User: The target is bacterial D-aminoacyl-tRNA deacylase: MKVVIQRVSEASVTVNQEEISRISSGFLLLIGVSEEDTQEDADWLVKKVVQLRVFSDDSGKMNRSIQDIQGEILCVSQFTLFADYKKGNRPSFIKAAKPDIAIPLFEYFKAQISKYQIPVKSGVFGADMKVSLLNDGPVTILMDSKTKE

The starting design is a 70-residue minibinder: GRLPKLRLLSFKPKRELKNLKYEKDYTLYYGEADAIDEDGKRYKASAVLWVSKDTGEIAEAVFWDIVRVQ

Structure prediction before any mutation:
Amino acid sequence: MKVVIQRVSEASVTVNQEEISRISSGFLLLIGVSEEDTQEDADWLVKKVVQLRVFSDDSGKMNRSIQDIQGEILCVSQFTLFADYKKGNRPSFIKAAKPDIAIPLFEYFKAQISKYQIPVKSGVFGADMKVSLLNDGPVTILMDSKTKE
Amino acid sequence: GRLPKLRLLSFKPKRELKNLKYEKDYTLYYGEADAIDEDGKRYKASAVLWVSKDTGEIAEAVFWDIVRVQ
Repeated sequence: MKVVIQRVSEASVTVNQEEISRISSGFLLLIGVSEEDTQEDADWLVKKVVQLRVFSDDSGKMNRSIQDIQGEILCVSQFTLFADYKKGNRPSFIKAAKPDIAIPLFEYFKAQISKYQIPVKSGVFGADMKVSLLNDGPVTILMDSKTKE
Repeated sequence: GRLPKLRLLSFKPKRELKNLKYEKDYTLYYGEADAIDEDGKRYKASAVLWVSKDTGEIAEAVFWDIVRVQ
């Protein structure tokens, strides 16, 4: 399972020209599910995201977690994180999970974050989403549960 | 962001979360919830319920996309 984490001062999702979700300071998460993913992959990533120290403390050092700042999380499904671009200029997404695997794990992932008492907002799985964000830093981190790098 | 402490009032299932590998004791349901806080304030939310396979009892309810309705 892959997650792109962007530290934001604000983010929102618009579908059909209607804003369906918005957060203030916290994370935008772009979440990709592979065919091989399980609850173990989701649980590991959720723990890493919640514990990630990328917010400034009183001395200006990145020592605060999202819980320490009482931040919010906006979850957006992003199967294109599994792009295979080695051959030709049109990417393949064959490693991305089909909806019958991807949707249950995406809902499970959101539920597991919500257990940490963090406000969670969501996009719409598979919708044509317009995602607006202000990357505050910038800070962008890629996590992959299969490599754990 | 301070979250209210919510209790489930009603649940409208949209989906059973199938294909969750290694889930042994619970069936998980995603759906829409009506909930109430300690002060009697009413909310709508997305929810997942952990339902015991053996008893059919709700062991846990977890909420997100929480919106106050009154």

How does it sit?

Advisor: Its strands lie across a target helix, with binder Y30, V48, W50, V62 and W64 covering the stretch from target E107 to K115. Binder E60 forms a salt bridge with that lysine. On one flank, binder L17 and L20 meet target P104. On the other, binder L3 rests on target Q117 to P119, and binder D65 pairs backbones with target V120. All structures and binding outcomes here are computed predictions, not measurements.

User: Assume the first step introduces K18R/E60D. Is binding predicted to drop?

Advisor: Yes, it is predicted to drop. Binder residue 18 only grazes target D100 and P104 either way, and D60 keeps the salt bridge to target K115. The shorter acid may reach less comfortably, but the contacts show no clear cause.

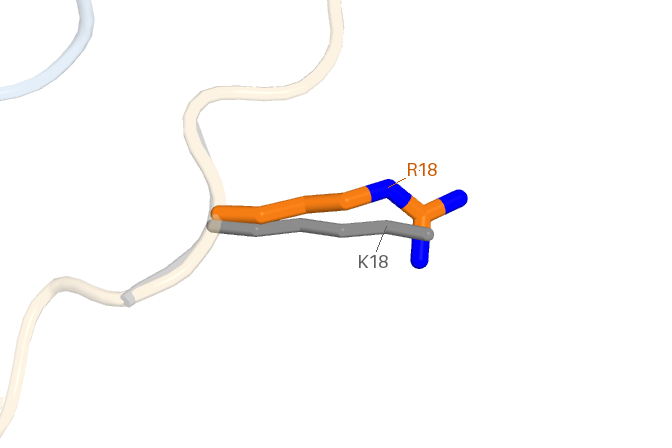
Binder K18R, with no target residue near enough to draw; close-ups show old side chains gray, new ones orange and target residues blue. Each close-up shows one of several predicted models, with close polar atoms joined by dashes; the discussion ignores those that don't recur across predictions.

User: Is L20T/F63E worse at binding than the running best?

Advisor: Yes, it is predicted to be far worse. Binder L20 nestles against target Q39, P104 and L105, while F63 just brushes target S114. The variant has no reliable placement. Losing hydrophobic side chains could hurt the interface or the fold.

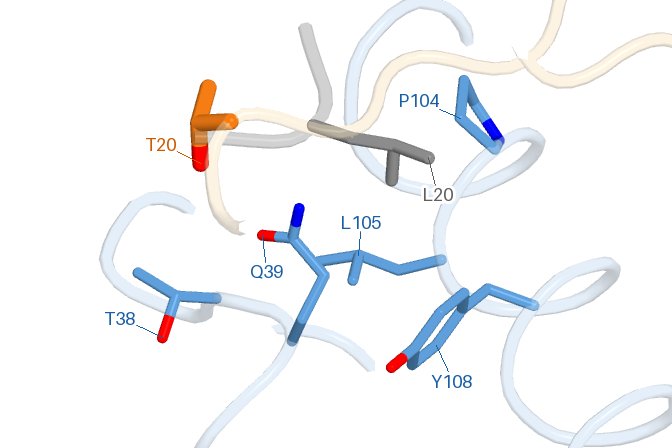
Binder L20T, overlaid on the earlier pose, with target T38, Q39, P104, L105 and Y108.

User: Would N19G/W64M bind less well than the running best?

Advisor: No, it is expected to bind better, and it becomes the running best. G19 gives up N19's hydrogen bond to the target D100 backbone. M64 keeps W64's contacts with target K110 and A111 but leaves V120. Binder L20 and W50 replace L28 against target Y108. A more flexible loop and slimmer side chain may help the binder settle, though neither swap is tested alone.

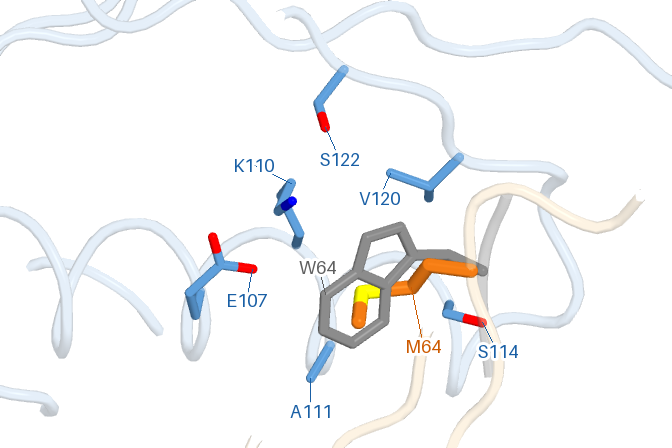
Binder W64M with target E107, K110, A111, S114, V120 and S122.

User: Rate L3F/R15N as positive, negative or null for affinity.

Advisor: Negative, by prediction. F3 covers target Q117, I118 and P119 just as leucine does, but N15 loses arginine's contact with target I103. That lost reach may outweigh a new salt bridge from binder D65 to target K110.

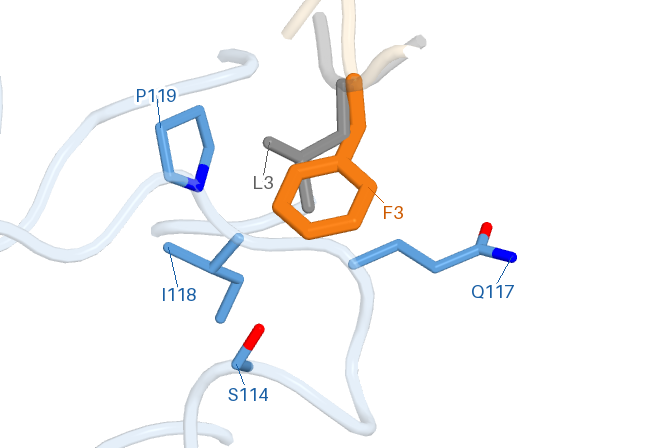
Binder L3F with target S114, Q117, I118 and P119.

User: Suppose L3M/M64W goes in. Is binding predicted to drop?

Advisor: Yes, a large drop is predicted. M3 keeps target Q117 and P119 but loses I118, while the restored W64 adds target V120 to K110 and A111. Such modest contact changes don't explain the size of the loss.

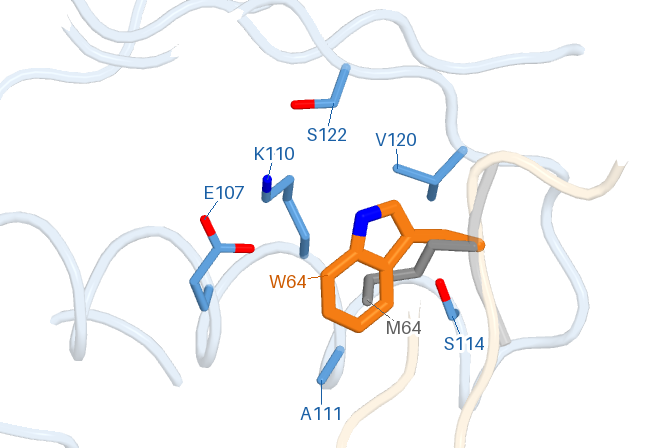
Binder M64W with target E107, K110, A111, S114, V120 and S122.

User: Is Y30H/D65N a worse binder than the running best?

Advisor: Yes, far worse in the prediction, with no dependable pose. Binder Y30 lies against target E107, and D65 hydrogen-bonds to the backbone of target V120 and S122. The smaller ring or the loss of negative charge near target K110 could be responsible.

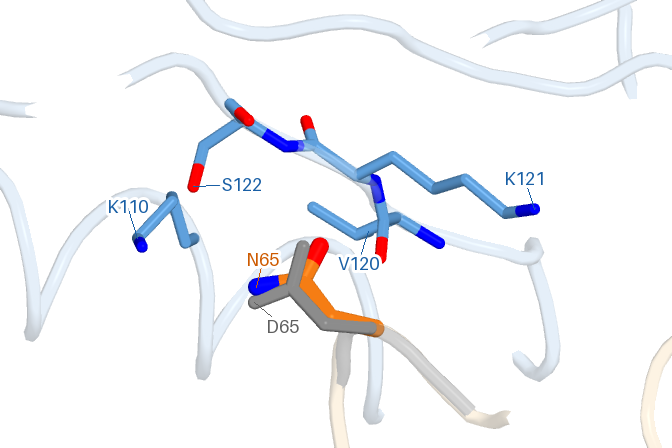
Binder D65N, overlaid on the earlier pose, with target K110, V120, K121 and S122.

User: Would Y22P/E23R bind less well?

Advisor: Yes, modelled binding is weaker. Binder Y22 lies along target T38, Q39 and E40, with a backbone hydrogen bond to Q39. Proline, which is smaller and has no backbone NH, keeps only the packing against Q39. R23 loses E23's faint contact with target Q39 and Y108. Binder W50 also leaves target Y108, although D65 gains bonds to target K110 and S122.

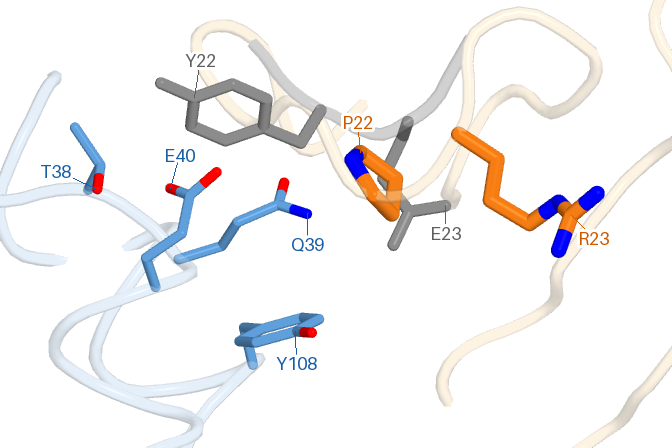
Binder Y22P/E23R with target T38, Q39, E40 and Y108.

User: How does L20M/V62Y rate for affinity: positive, negative or null?

Advisor: Strongly negative, the prediction says, and the variant's placement is uncertain. In the running best, L20 fits against target Q39, P104, L105 and Y108, and V62 against target A111 and K115. Tyrosine may be too bulky so close to the helix, but methionine could contribute.

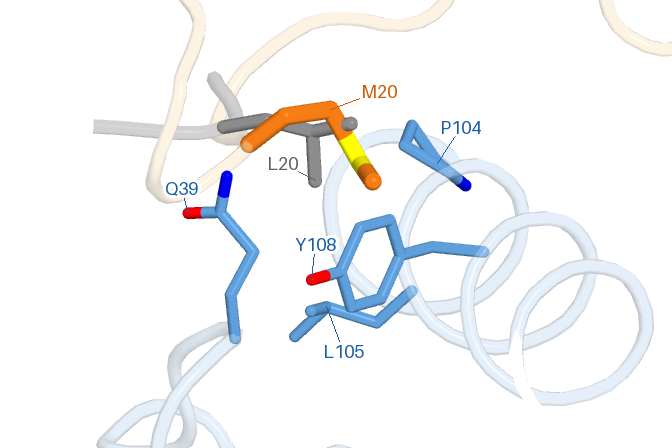
Binder L20M, overlaid on the earlier pose, with target Q39, P104, L105 and Y108.

User: Assume L3I/I66M is introduced. Does predicted binding fall?

Advisor: Yes, it is predicted to fall. I3 still meets target Q117, I118 and P119, and residue 66 still only skims target K121. Binder W50 loses target Y108, but how these swaps would cause that is unclear.

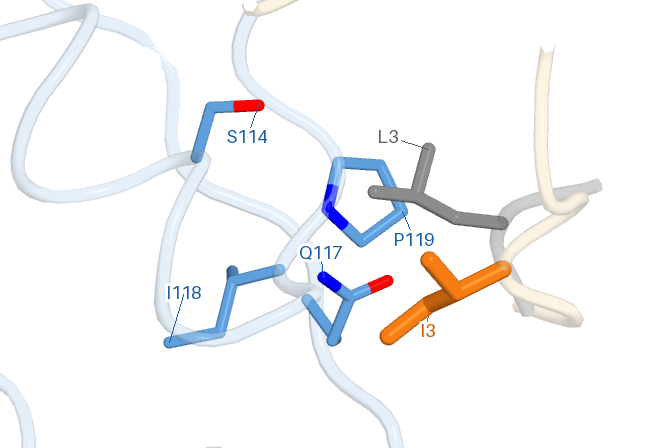
Binder L3I with target S114, Q117, I118 and P119.

User: Is G1V/E60R worse than the running best?

Advisor: Yes, computed binding is far worse, and no trustworthy pose emerges. Binder G1 pairs backbones with target Q70, and E60 bridges to target K115. Arginine would put like charges together, a plausible cause, though valine might also disturb the backbone pairing.

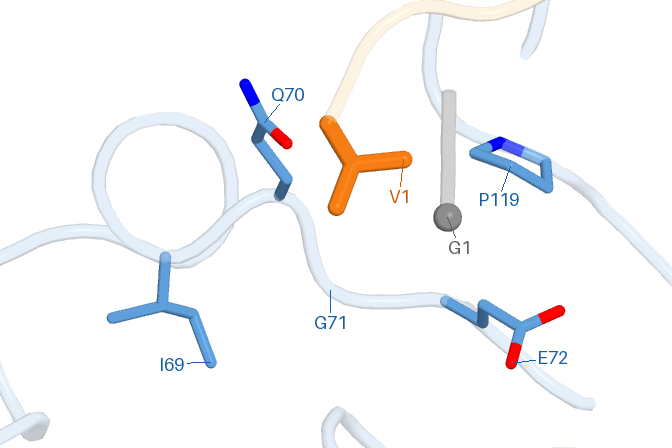
Binder G1V, overlaid on the earlier pose, with target I69, Q70, G71, E72 and P119.

User: Would L3M/L20P bind less well than the running best?

Advisor: No, it is predicted to bind better, and both swaps join N19G/W64M in the running best. M3 loses target I118, and P20 keeps only target Y108 of leucine's partners. The gains lie nearby: binder R15 moves from target I103 to P104 and forms a salt bridge with E107, while binder L17 reaches target Y108. Binder K21 and Y22 lose contacts with target Q39.

Proline restricts the backbone and may reshape this loop favorably. L3M also appears in the much weaker L3M/M64W, which points toward proline without proving it.

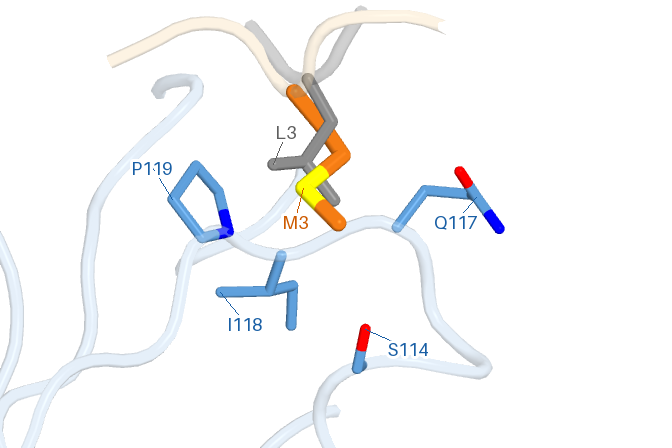
Binder L3M with target S114, Q117, I118 and P119.

User: Rate K18T/E23D for affinity.

Advisor: Negative, as modelled. In the new running best, K18 packs against and hydrogen-bonds to target Q39, and E23 forms a salt bridge with target K115. Neither replacement holds a stable contact, perhaps because both are shorter. Binder P20 also leaves target Y108, and Y22 loses a hydrogen bond to target D43.

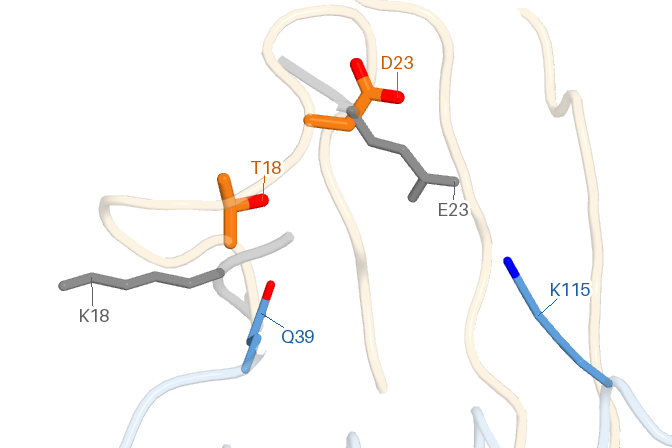
Binder K18T/E23D with target Q39 and K115.

User: Suppose this step brings in M64F/I66E. Is binding predicted to drop?

Advisor: Yes, a drop is predicted. F64 meets target K110, A111 and V120, as M64 now does, and E66 turns a glancing contact with target K121 into a backbone hydrogen bond. However, binder K18 and Y22 lose their hydrogen bonds to target Q39 and D43, and P20 leaves target Y108. A gain on one flank seems to cost more on the other.

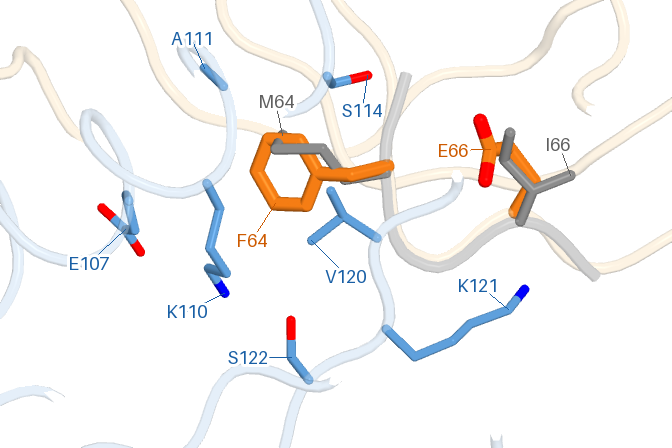
Binder M64F/I66E with target E107, K110, A111, S114, V120, K121 and S122.

User: Is E23W/V62L worse at binding?

Advisor: Yes, it is predicted to be far worse, and it cannot be placed reliably. Tryptophan removes the charge that pairs E23 with target K115. Leucine may crowd target A111, S114 and K115, where the compact, strand-favoring V62 sits.

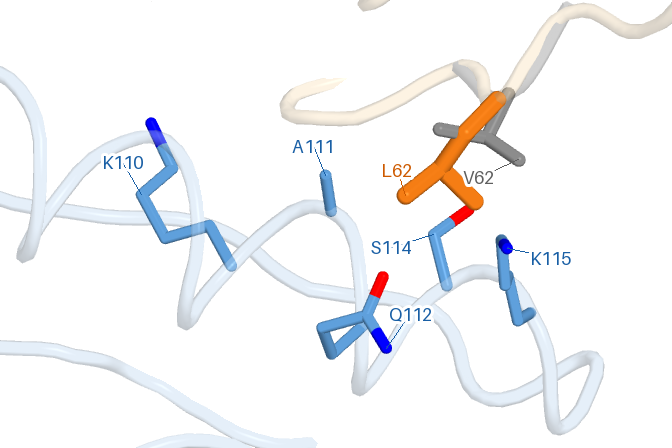
Binder V62L, overlaid on the earlier pose, with target K110, A111, Q112, S114 and K115.

User: Would P20Y/E60D bind less well?

Advisor: Yes, much less well by prediction. Y20 trades proline's contact with target Y108 for a backbone hydrogen bond to target Q39, and the binder shifts. D60 keeps the bridge to target K115, but binder E23 loses its own, and Y22 lets go of target D43. A rearranged loop is plausible, although E60D also appears in an earlier losing step.

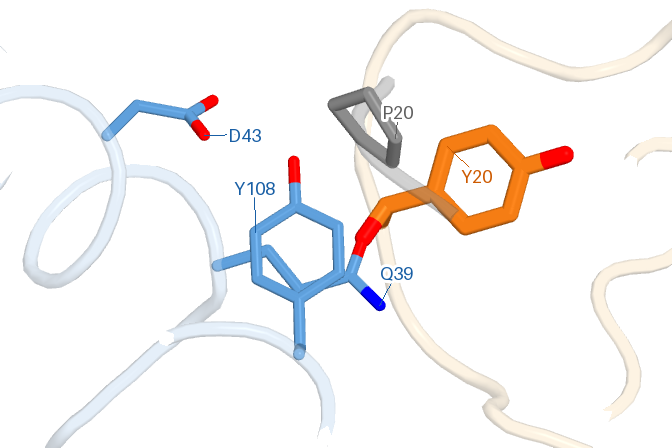
Binder P20Y with target Q39, D43 and Y108.

User: Is R15N/E23W positive, negative or null for affinity?

Advisor: Strongly negative in the prediction, with no settled pose. Binder R15 touches target P104 and pairs with E107, while binder E23 pairs with target K115. Neutral replacements cannot make these salt bridges, which probably matters.

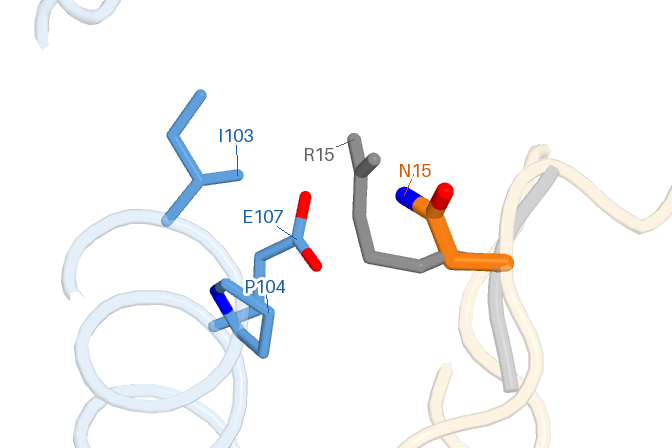
Binder R15N, overlaid on the earlier pose, with target I103, P104 and E107.

User: Assume L17I/V62L is introduced. Is binding predicted to drop?

Advisor: Yes, it is predicted to drop steeply, leaving the pose uncertain. Binder L17 fits against target P104, E107 and Y108, and V62 against target A111, S114 and K115. Both swaps stay hydrophobic but change the branching, so shape seems to matter at one or both sites.

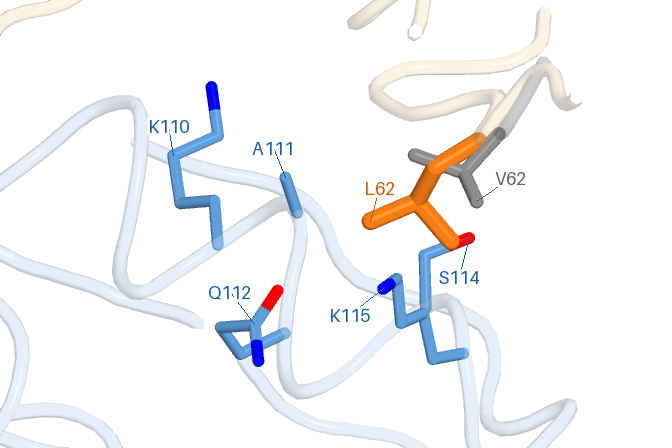
Binder V62L, overlaid on the earlier pose, with target K110, A111, Q112, S114 and K115.

User: Which design is best overall?

Advisor: The L3M/N19G/L20P/W64M design, which has a confidently modelled interface and is predicted to bind far better than the start: GRMPKLRLLSFKPKRELKGPKYEKDYTLYYGEADAIDEDGKRYKASAVLWVSKDTGEIAEAVFMDIVRVQ

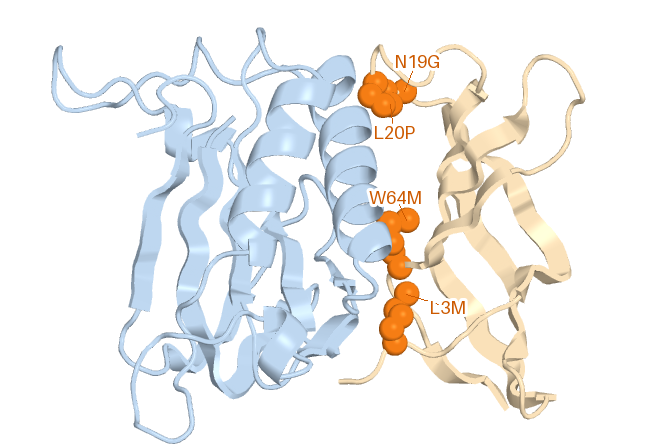
The whole final complex, with the target pale blue, the binder pale orange and side chains that differ from the start as orange spheres.

User: What does this target want from a binder?

Advisor: The predictions favor a close hydrophobic fit along the target helix from P104 to K115. On the binder, that means leucine at 17 and 28, aromatics at 30 and 50, compact valines at 48 and 62, and flexible methionine at 64. Complementary charges surround this core: binder R15 with target E107, binder E23 and E60 with target K115, and binder D65 with target K110.

At the edges, the backbones of binder G1, K18 and D65 hydrogen-bond to target Q70, Q39 and V120 respectively, and binder M3 rests on target Q117 and P119. The favored binder loop carries G19 and P20, with the proline against target Y108.

Because the swaps come in pairs, single-position lessons remain inferences. Still, the predictions argue against enlarging binder residue 62, putting an aromatic at 64, or shortening, neutralizing or reversing the charged partners. They also favor judging the whole interface, since a new contact at a swapped residue can come with losses elsewhere.